# Editing an antibody against a GntR family regulator

The target is a GntR family transcriptional regulator from Pseudomonadota, and the sequence used here may be just one domain of it. The antibody's site spans strands, helices and loops, with hydrophobic side chains lying among charged ones.

Target sequence: MRVRVLDAQPVLAEHIWLPLTRFRALLDINLDQEGQLLYPIYEKACGQVVAYAEETLTAESVDEVHAGLLQVPVDSPVMVIERLARDCAGTPLEWRCSRGAAELFRYHVDIR

Starting antibody Fv: VH: QVQLQESGPGLVKPSETLSLTCTVSGGLDPRVQWSWIRQPPGKGLEWIGYIFLYEDPTYNPSLKSRVTISVDTAKNQFSLNLNSVTAADTAVYYCARESFRPAYRRPIKNFTIVWGQGTPVTVSS VL: DIVMTQSPLSLPVTPGEPASMSCRSSQSLLDFSGRNLLDWYLQKPGQSPQLLIYLASKRVSGVSDRFSGSGSGTNFTLKISRVEAEDVGVYYCMQSGDNHPTFGPGTKVDIK

Structure prediction before any mutation:
């Protein structure tokens, strides 16, 4: 679980799962840093290269735990982003579930 | 807390299909690895394959042509089918669960590996 | 496939004395960050295998400090500083360096 911060405000709370078989080298590495440079660490430490990801967006009323992490009232609207990242063969590398307070967080996509 | 239990017939005839089921207390999670492993009598362990929910399985290449791993989320089960068995397929069969959620701050890294109790299978006429 | 070998295949021991066993791999288990992707399992009589050591030398939480792993590349050693009756069983090394893990044949530790 990590909380990403912008201008001293928590904007995103994330839960991450990795397949242990492919990521054993991370068992002794501390990933405790702000900023999102995880994918270079996956490559350097484990030889795992993210090629693409699939995301599902939903909205929900925030529960008490995530309200505390995001410093918003319980039941505030949050965007929920579920991501599955894959290598070039389509193999799962990373599951994420991220929550962002609707007032502070924007999700932007270019559709081609 | 999560418990895995293998079930299926203990005796299978040569050339038939071996079918085993692993029942998982607490349900199947799409973010964890569900595996089958076997141990022939008096020999070492042999990895068979694994699956993530909603994904294609990954198999040991020596068994790939005969093996299928599948999931039934409604029953909290994942299954092994091994076609065209011979006496060489006599073994104790185990299911297993592997989970890894890396820690980014100072709580401890959280990984677990849970094995079932194993179920003996004999291939004999 | 990476072939794993172990010696001795049978190791009679006296309680209270040290024990040592080795594992070799057909190719290096070093990853590109210098970690050895080698695990040790213990299978006690009538039980499922349990993980003792990961990354060649790291003890799983709750494993006695009597167990120590060492080695690098293709040669690895598991040591028990003082054998207890509960240590009886078969010790397997496993390579975890690709998505096709392979096990050694095991070292059977038994009381003389």
């Amino acid at each position: 679980m990590r909380v990403r911060v912008l201008d001293a405000q928590p904007v995103l709370a994330e839960h991450i799962w990795l397949p242990l078989t492919r990521f054993r080298a991370l068992l002794d590495i501390n990933l405790d840093q702000e900023g999102q440079l995880l994918y270079p660490i996956y490559e350097k430490a484990c030889g795992q290269v993210v090629a693409y990801a699939e995301e599902t967006l939903t909205a929900e009323s925030v529960d008490e735990v995530h309200a505390g992490l995001l410093q918003v009232p319980v039941d505030s609207p949050v965007m929920v982003i579920e991501r599955l990242a894959r290598d070039c063969a389509g193999t799962p590398l990373e599951w994420r579930c991220s929550r962002g307070a609707a007032e502070l967080f924007r999700y932007h996509v270019d559709i081609r | 807390q999560v418990q895995l239990q293998e079930s299926g017939p203990g005796l299978v005839k040569p050339s038939e299909t071996l079918s085993l089921t692993c029942t998982v207390s607490g349900g199947l999670d799409p973010r964890v690895q569900w595996s089958w492993i076997r141990q022939p009598p008096g020999k070492g362990l042999e990895w068979i394959g694994y699956i993530f929910l909603y994904e294609d399985p990954t198999y040991n290449p020596s068994l790939k042509s005969r093996v299928t791993i599948s999931v039934d989320t409604a029953k909290n089960q994942f299954s092994l089918n091994l076609n065209s068995v011979t006496a060489a397929d006599t073994a104790v069969y185990y299911c297993a669960r592997e989970s890894f959620r890396p820690a980014y701050r100072r709580p401890i890294k959280n990984f677990t590996i849970v094995w079932g109790q194993g179920t003996p299978v004999t291939v004999s006429s | 496939d990476i072939v794993m070998t172990q010696s001795p295949l049978s190791l009679p021991v006296t309680p209270g004395e040290p024990a040592s066993m080795s594992c070799r791999s057909s190719q290096s288990l070093l990853d590109f960050s210098g970690r050895n992707l080698l695990d040790w399992y213990l299978q006690k009589p009538g039980q499922s295998p349990q993980l003792l050591i990961y990354l060649a030398s790291k003890r799983v939480s709750g494993v006695s400090d009597r167990f120590s792993g060492s080695g690098s590349g293709t040669n690895f050693t598991l040591k028990i500083s003082r054998v207890e009756a509960e240590d009886v069983g078969v010790y397997y090394c496993m390579q975890s360096g690709d998505n096709h893990p392979t096990f050694g044949p095991g070292t059977k530790v038994d009381i003389k």

Residues are numbered sequentially along each chain, without an antibody numbering scheme. Nothing here is measured experimentally: all structures and binding effects are computed predictions. Each step edits the best design so far, called the parent.

## Step 1: heavy-chain p.Arg105Asn and p.Ile113Phe

Together, heavy-chain p.Arg105Asn and p.Ile113Phe are predicted to impair binding severely. Both sit in CDR-H3, where the parent's Arg105 rests against target Asp32 and its Ile113 against target Leu20.

The variant cannot be placed reliably on the target, so its contacts are unknown. Losing a positive charge near Asp32 could matter, as could crowding Leu20 with a ring. Neither edit is kept.

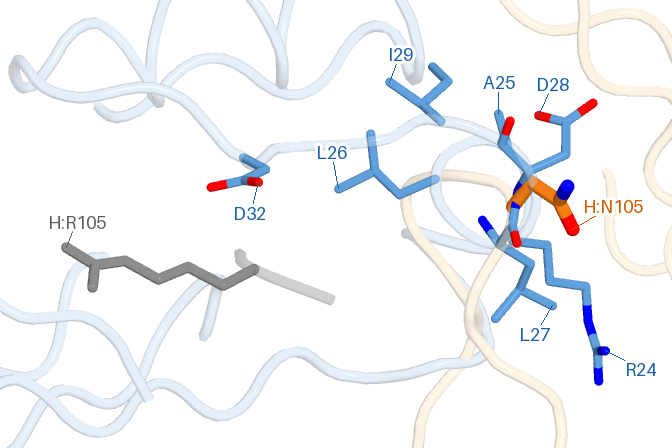
Heavy-chain p.Arg105Asn is overlaid on the parent's pose, with the old side chain gray, the new one orange, and target Arg24 to Ile29 and Asp32 blue. Only one of the repeated predictions is pictured each time, with dashes for its possible hydrogen bonds; a bond that most other predictions lack is treated as absent in the text.

## Step 2: light-chain p.Asp39Leu

Predicted affinity is far lower with light-chain p.Asp39Leu. In the parent, this CDR-L1 aspartate forms a salt bridge with target Arg24. Leucine is similar in size but uncharged, so it probably leaves the arginine without a compensating partner, although there is no trustworthy pose to confirm this. Asp39 stays.

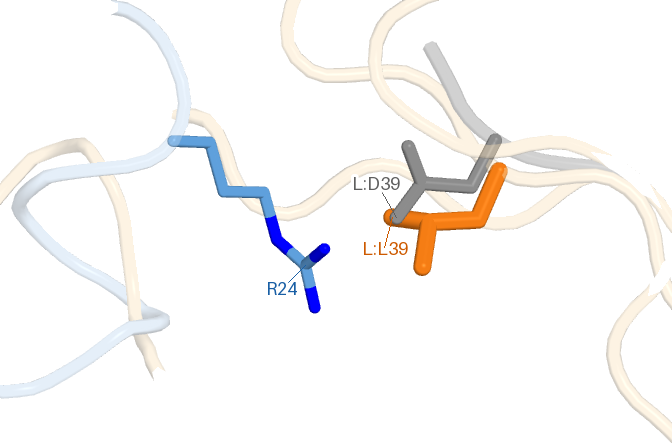
Light-chain p.Asp39Leu is superimposed on the parent's pose beside target Arg24.

## Step 3: heavy-chain p.Arg31Phe

Heavy-chain p.Arg31Phe is predicted to weaken binding sharply. Arg31, in CDR-H1, lies against target Trp17 and Trp95. Phenylalanine might seem a natural neighbor for them, but tryptophan rings also attract arginine's flat, positively charged tip. That attraction or arginine's reach may be what is missing, though the variant's placement is too uncertain to tell. The edit is dropped.

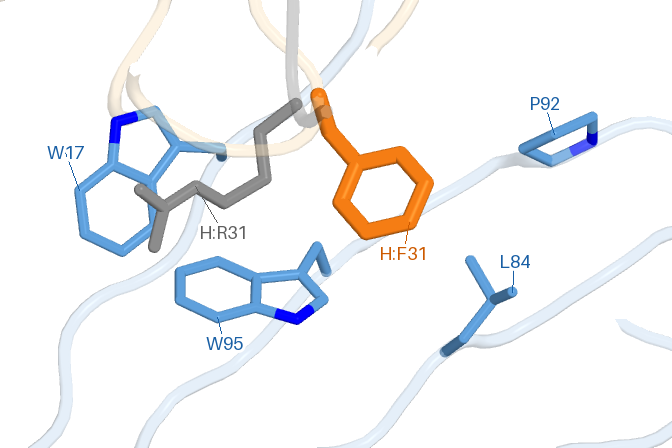
Heavy-chain p.Arg31Phe appears with target Trp17, Leu84, Pro92 and Trp95.

## Step 4: light-chain p.Asn99Lys

Light-chain p.Asn99Lys, in CDR-L3, is predicted to improve binding. The asparagine only grazes target Thr21 and Arg22, and the lysine has no consistent target partner.

Elsewhere, heavy-chain Asn110 takes over a hydrogen bond to the backbone of target Leu27 from heavy-chain Lys109, which also stops packing there. Light-chain Phe32 loses contact with target Lys44. These shifts do not clearly explain the gain, but the variant becomes the parent.

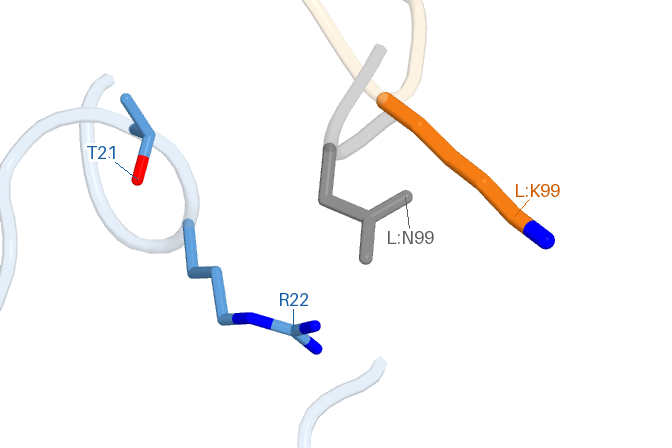
Light-chain p.Asn99Lys is shown near target Thr21 and Arg22.

## Step 5: heavy-chain p.Phe52His and light-chain p.Leu55Tyr

The design with heavy-chain p.Phe52His and light-chain p.Leu55Tyr ranks far lower. In the parent, CDR-H2 Phe52 nestles against target Pro19 and Trp95, while CDR-L2 Leu55 touches target Asp28.

No dependable pose emerges for the variant. Histidine may be too polar for the first spot, or tyrosine too bulky for the second, and the paired edits cannot separate these possibilities. Both are discarded.

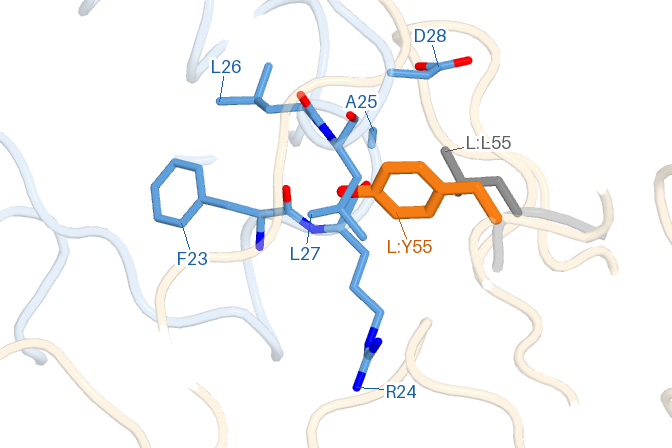
Light-chain p.Leu55Tyr is laid over the parent's pose, with target Phe23 to Asp28.

## Step 6: heavy-chain p.Arg101Tyr

Heavy-chain p.Arg101Tyr is predicted to diminish binding greatly. This CDR-H3 arginine hydrogen-bonds to target His15 and packs against both His15 and Trp17. A neutral, stiffer tyrosine may suit those rings less well, but its contacts cannot be modelled with confidence. The parent is unchanged.

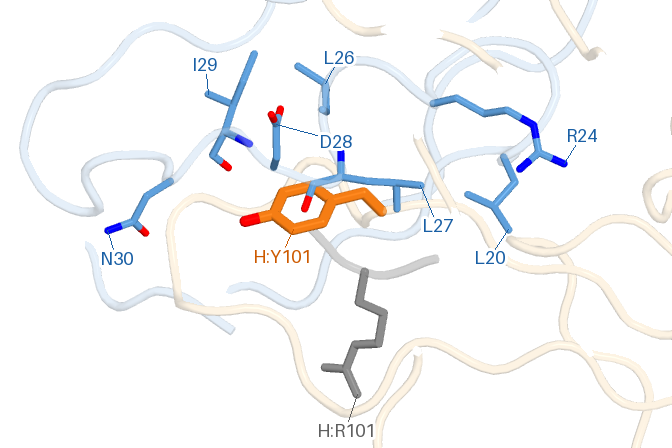
Heavy-chain p.Arg101Tyr is overlaid on the parent's pose, with target Leu20, Arg24 and Leu26 to Asn30 drawn.

## Step 7: heavy-chain p.Pro107Lys and light-chain p.Arg35Lys

With heavy-chain p.Pro107Lys and light-chain p.Arg35Lys, predicted affinity is higher. In CDR-H3, Pro107 has no lasting target contact, and its replacement just brushes target Asn30.

In CDR-L1, Lys35 preserves the arginine's salt bridge to target Asp28 and its packing against Ala25. It gives up contact with target Ile29 and adds a hydrogen bond to Ala25's backbone. The benefit could come from that bond or from freeing CDR-H3 of a rigid proline. Both edits carry forward.

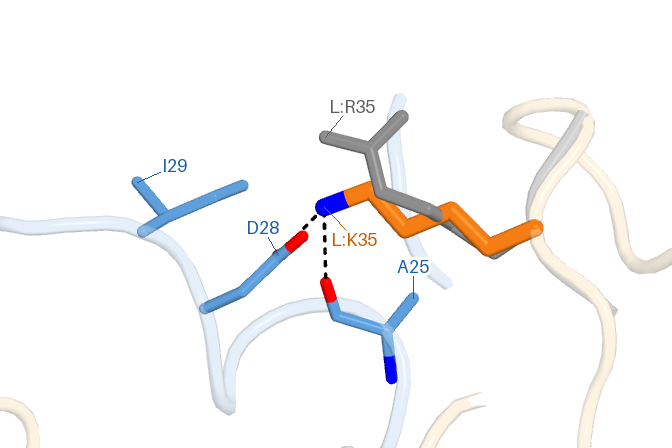
Light-chain p.Arg35Lys is shown with target Ala25, Asp28 and Ile29.

## Step 8: heavy-chain p.Ile108Thr

Heavy-chain p.Ile108Thr is predicted to strengthen binding. Neither residue at this CDR-H3 position steadily touches the target. However, the backbone of heavy-chain Arg105 gains a hydrogen bond to target Asn30, and light-chain Ser33 gains one to the backbone of target Ala45. The effect is presumably indirect, with the smaller, more polar threonine letting the loops settle differently. It joins the parent.

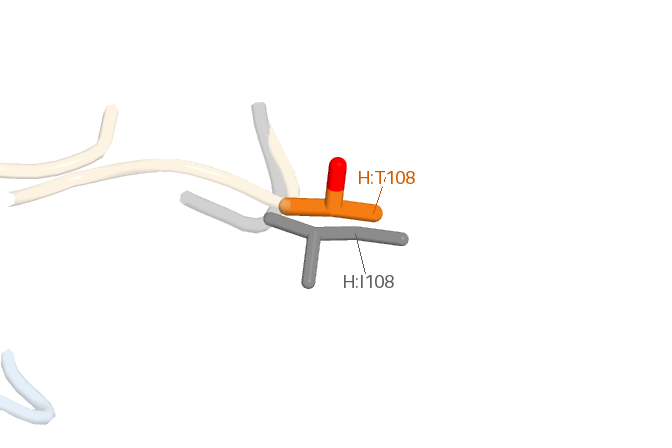
Heavy-chain p.Ile108Thr is shown with no target residue near enough to draw.

## Step 9: heavy-chain p.Gln33Leu and p.Ala103Asp

Combining heavy-chain p.Gln33Leu and p.Ala103Asp is predicted to impair binding substantially. CDR-H1 Gln33 hydrogen-bonds to both the side chain and backbone of target Thr21, whereas leucine can only lean against it. CDR-H3 Ala103 shares a backbone hydrogen bond with target Leu31, whereas aspartate merely skims target Met1.

Neighboring binder residues gain backbone bonds to Met1, but heavy-chain Arg105 loses its bonds to target Asn30 and Leu31. Either the lost polar pairing or a rearranged loop could be responsible, and neither edit is retained.

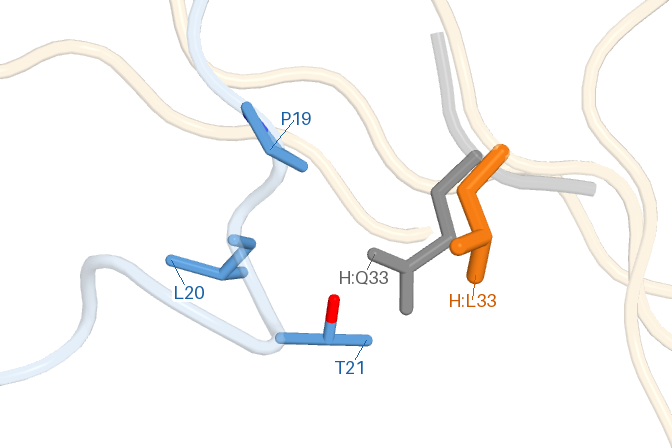
Heavy-chain p.Gln33Leu appears beside target Pro19, Leu20 and Thr21.

## Step 10: heavy-chain p.Arg101Tyr

Tried on the current parent, heavy-chain p.Arg101Tyr again ranks much lower. This time there is a pose to inspect: tyrosine keeps the hydrogen bond to target His15 and the contact with Trp17, and adds packing against His15 and Ile16.

The cost may lie elsewhere. Heavy-chain Glu98 leaves target Leu20, and the backbones of heavy-chain Arg105 and Arg106 lose bonds to target Leu31 and Asn30, respectively. Extra local contact need not help the whole interface, and Arg101 stays.

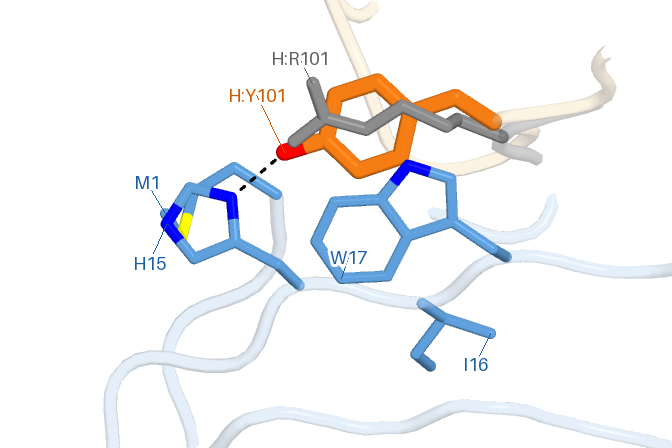
Heavy-chain p.Arg101Tyr is shown with target Met1, His15, Ile16 and Trp17.

## Step 11: heavy-chain p.Arg105Pro

Heavy-chain p.Arg105Pro leaves predicted affinity about the same. Arg105 forms a salt bridge with target Glu34, touches Asp32, and bonds through its backbone to Asn30 and Leu31. Proline maintains none of this.

The loop appears to compensate. Although heavy-chain Tyr104 loses its packing, heavy-chain Pro102 picks up a backbone bond to target Leu31, and Ala103 switches its own from Leu31 to target Met1. With no clear gain, the parent stands.

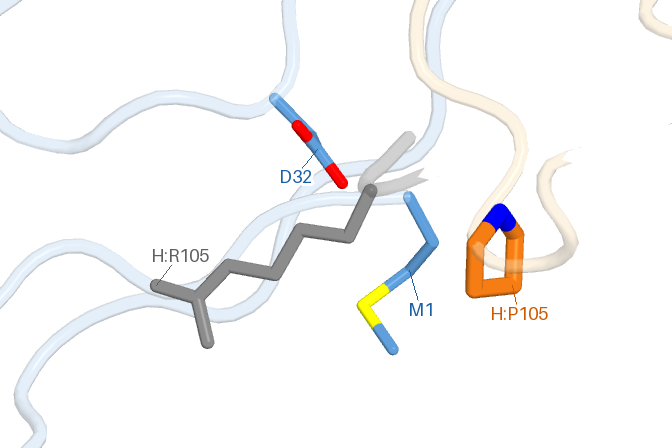
Heavy-chain p.Arg105Pro is shown with the parent laid onto the new pose, alongside target Met1 and Asp32.

## Step 12: light-chain p.Asp31Asn

Light-chain p.Asp31Asn ranks roughly level with the parent. The CDR-L1 aspartate makes only glancing contact with target Ala25 and Ala45, while asparagine hydrogen-bonds to Ala45's backbone. Such a bond may add little if it simply replaces one to water. The edit is not adopted.

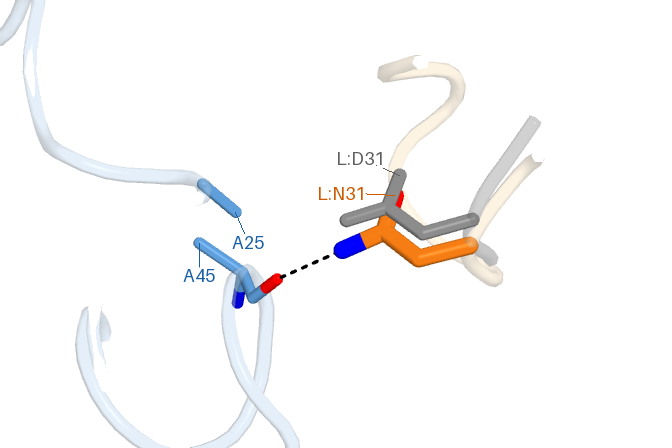
Light-chain p.Asp31Asn appears near target Ala25 and Ala45.

## Step 13: heavy-chain p.Phe111Leu and light-chain p.Lys35Arg

Heavy-chain p.Phe111Leu, paired with the light-chain reversion p.Lys35Arg, is predicted to weaken binding greatly. CDR-H3 Phe111 spans target Leu20 and Leu27, but the smaller leucine reaches only Leu20. Light-chain Arg35 retains the salt bridge to target Asp28 without lysine's bond to the Ala25 backbone.

Heavy-chain Asn110 and Ile113 also lose contacts with target Leu27 and Leu20, respectively, as does light-chain Ser33 with Ala45. Poorer coverage of the hydrophobic patch is a plausible cause, though the reversion may contribute. Both edits are dropped.

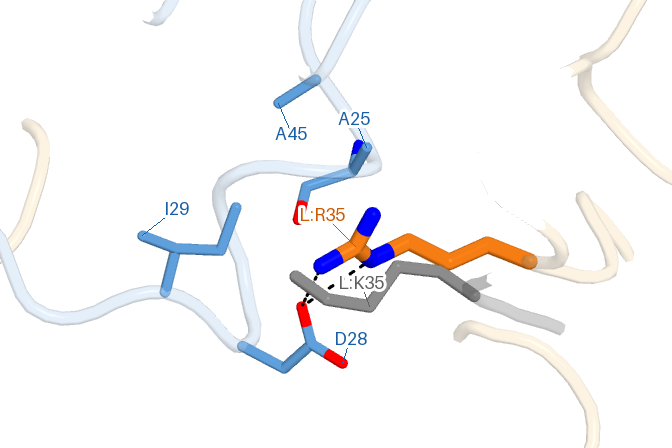
Light-chain p.Lys35Arg is shown with target Ala25, Asp28, Ile29 and Ala45.

## Step 14: heavy-chain p.Pro102Ile and p.Tyr104Asn

Heavy-chain p.Pro102Ile and p.Tyr104Asn are jointly predicted to boost binding. In CDR-H3, Pro102 rests on target Ile16 and Leu18. Isoleucine contacts Ile16 and Leu31 and adds a backbone hydrogen bond to Ile16, plausibly using the amide hydrogen that proline lacks.

The binder's Tyr104 lies against target Arg2 and Leu31, while asparagine scarcely reaches target Glu14. Heavy-chain Ala103 and Arg105 lose their backbone bonds to the target, but heavy-chain Arg106 gains a salt bridge to Glu14 and packing against Leu31 and Asp32. Neither edit can be credited alone, and both are kept.

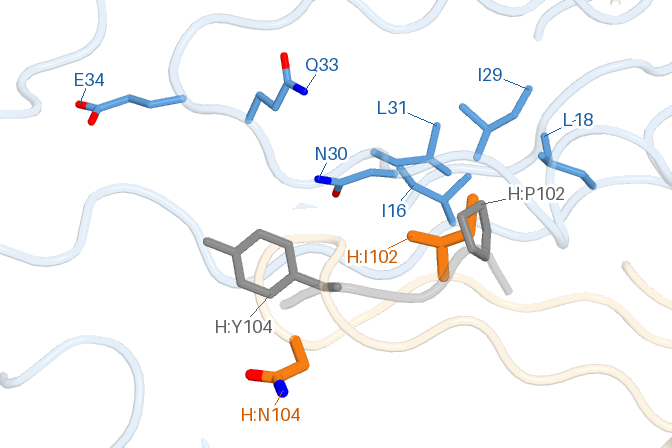
Heavy-chain p.Pro102Ile and p.Tyr104Asn appear with target residues including Ile16, Leu18 and Leu31.

## The resulting design

The step 14 design is the best overall, ranking far higher than the start with a confidently predicted interface. It carries heavy-chain p.Pro102Ile, p.Tyr104Asn, p.Pro107Lys and p.Ile108Thr, plus light-chain p.Arg35Lys and p.Asn99Lys.

Final sequence: VH: QVQLQESGPGLVKPSETLSLTCTVSGGLDPRVQWSWIRQPPGKGLEWIGYIFLYEDPTYNPSLKSRVTISVDTAKNQFSLNLNSVTAADTAVYYCARESFRIANRRKTKNFTIVWGQGTPVTVSS VL: DIVMTQSPLSLPVTPGEPASMSCRSSQSLLDFSGKNLLDWYLQKPGQSPQLLIYLASKRVSGVSDRFSGSGSGTNFTLKISRVEAEDVGVYYCMQSGDKHPTFGPGTKVDIK

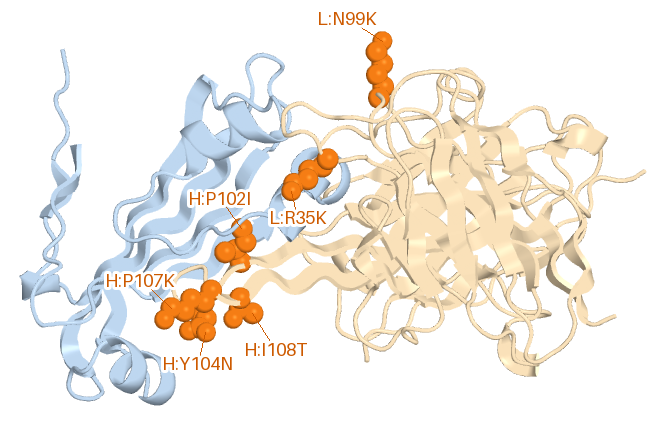
The whole complex shows the target in pale blue and the binder in pale orange, with side chains that differ from the start as orange spheres.

## What this target wants from a binder

The predictions favor a hydrophobic center. Heavy-chain Phe100, Phe111 and Ile113 cover the patch around target Leu20 and Leu27, and heavy-chain Phe52 meets Pro19 and Trp95. Backbone bonds from heavy-chain Phe100 and Ile102 secure the target strand at Leu18 and Ile16.

Around that center, they favor specific polar partners. Single edits support arginines at heavy-chain 31 and 101, beside target Trp17, and an acidic residue at light-chain 39, facing target Arg24. Paired edits give less direct support to heavy-chain Gln33 at target Thr21 and light-chain Lys35 at target Asp28.

The predictions disfavor swapping those arginines for aromatics or replacing the polar partners with leucine, and they suggest caution in altering the hydrophobic center. The most promising room for change is heavy-chain 102 to 108, where an edit is best judged by how the whole loop settles against the target.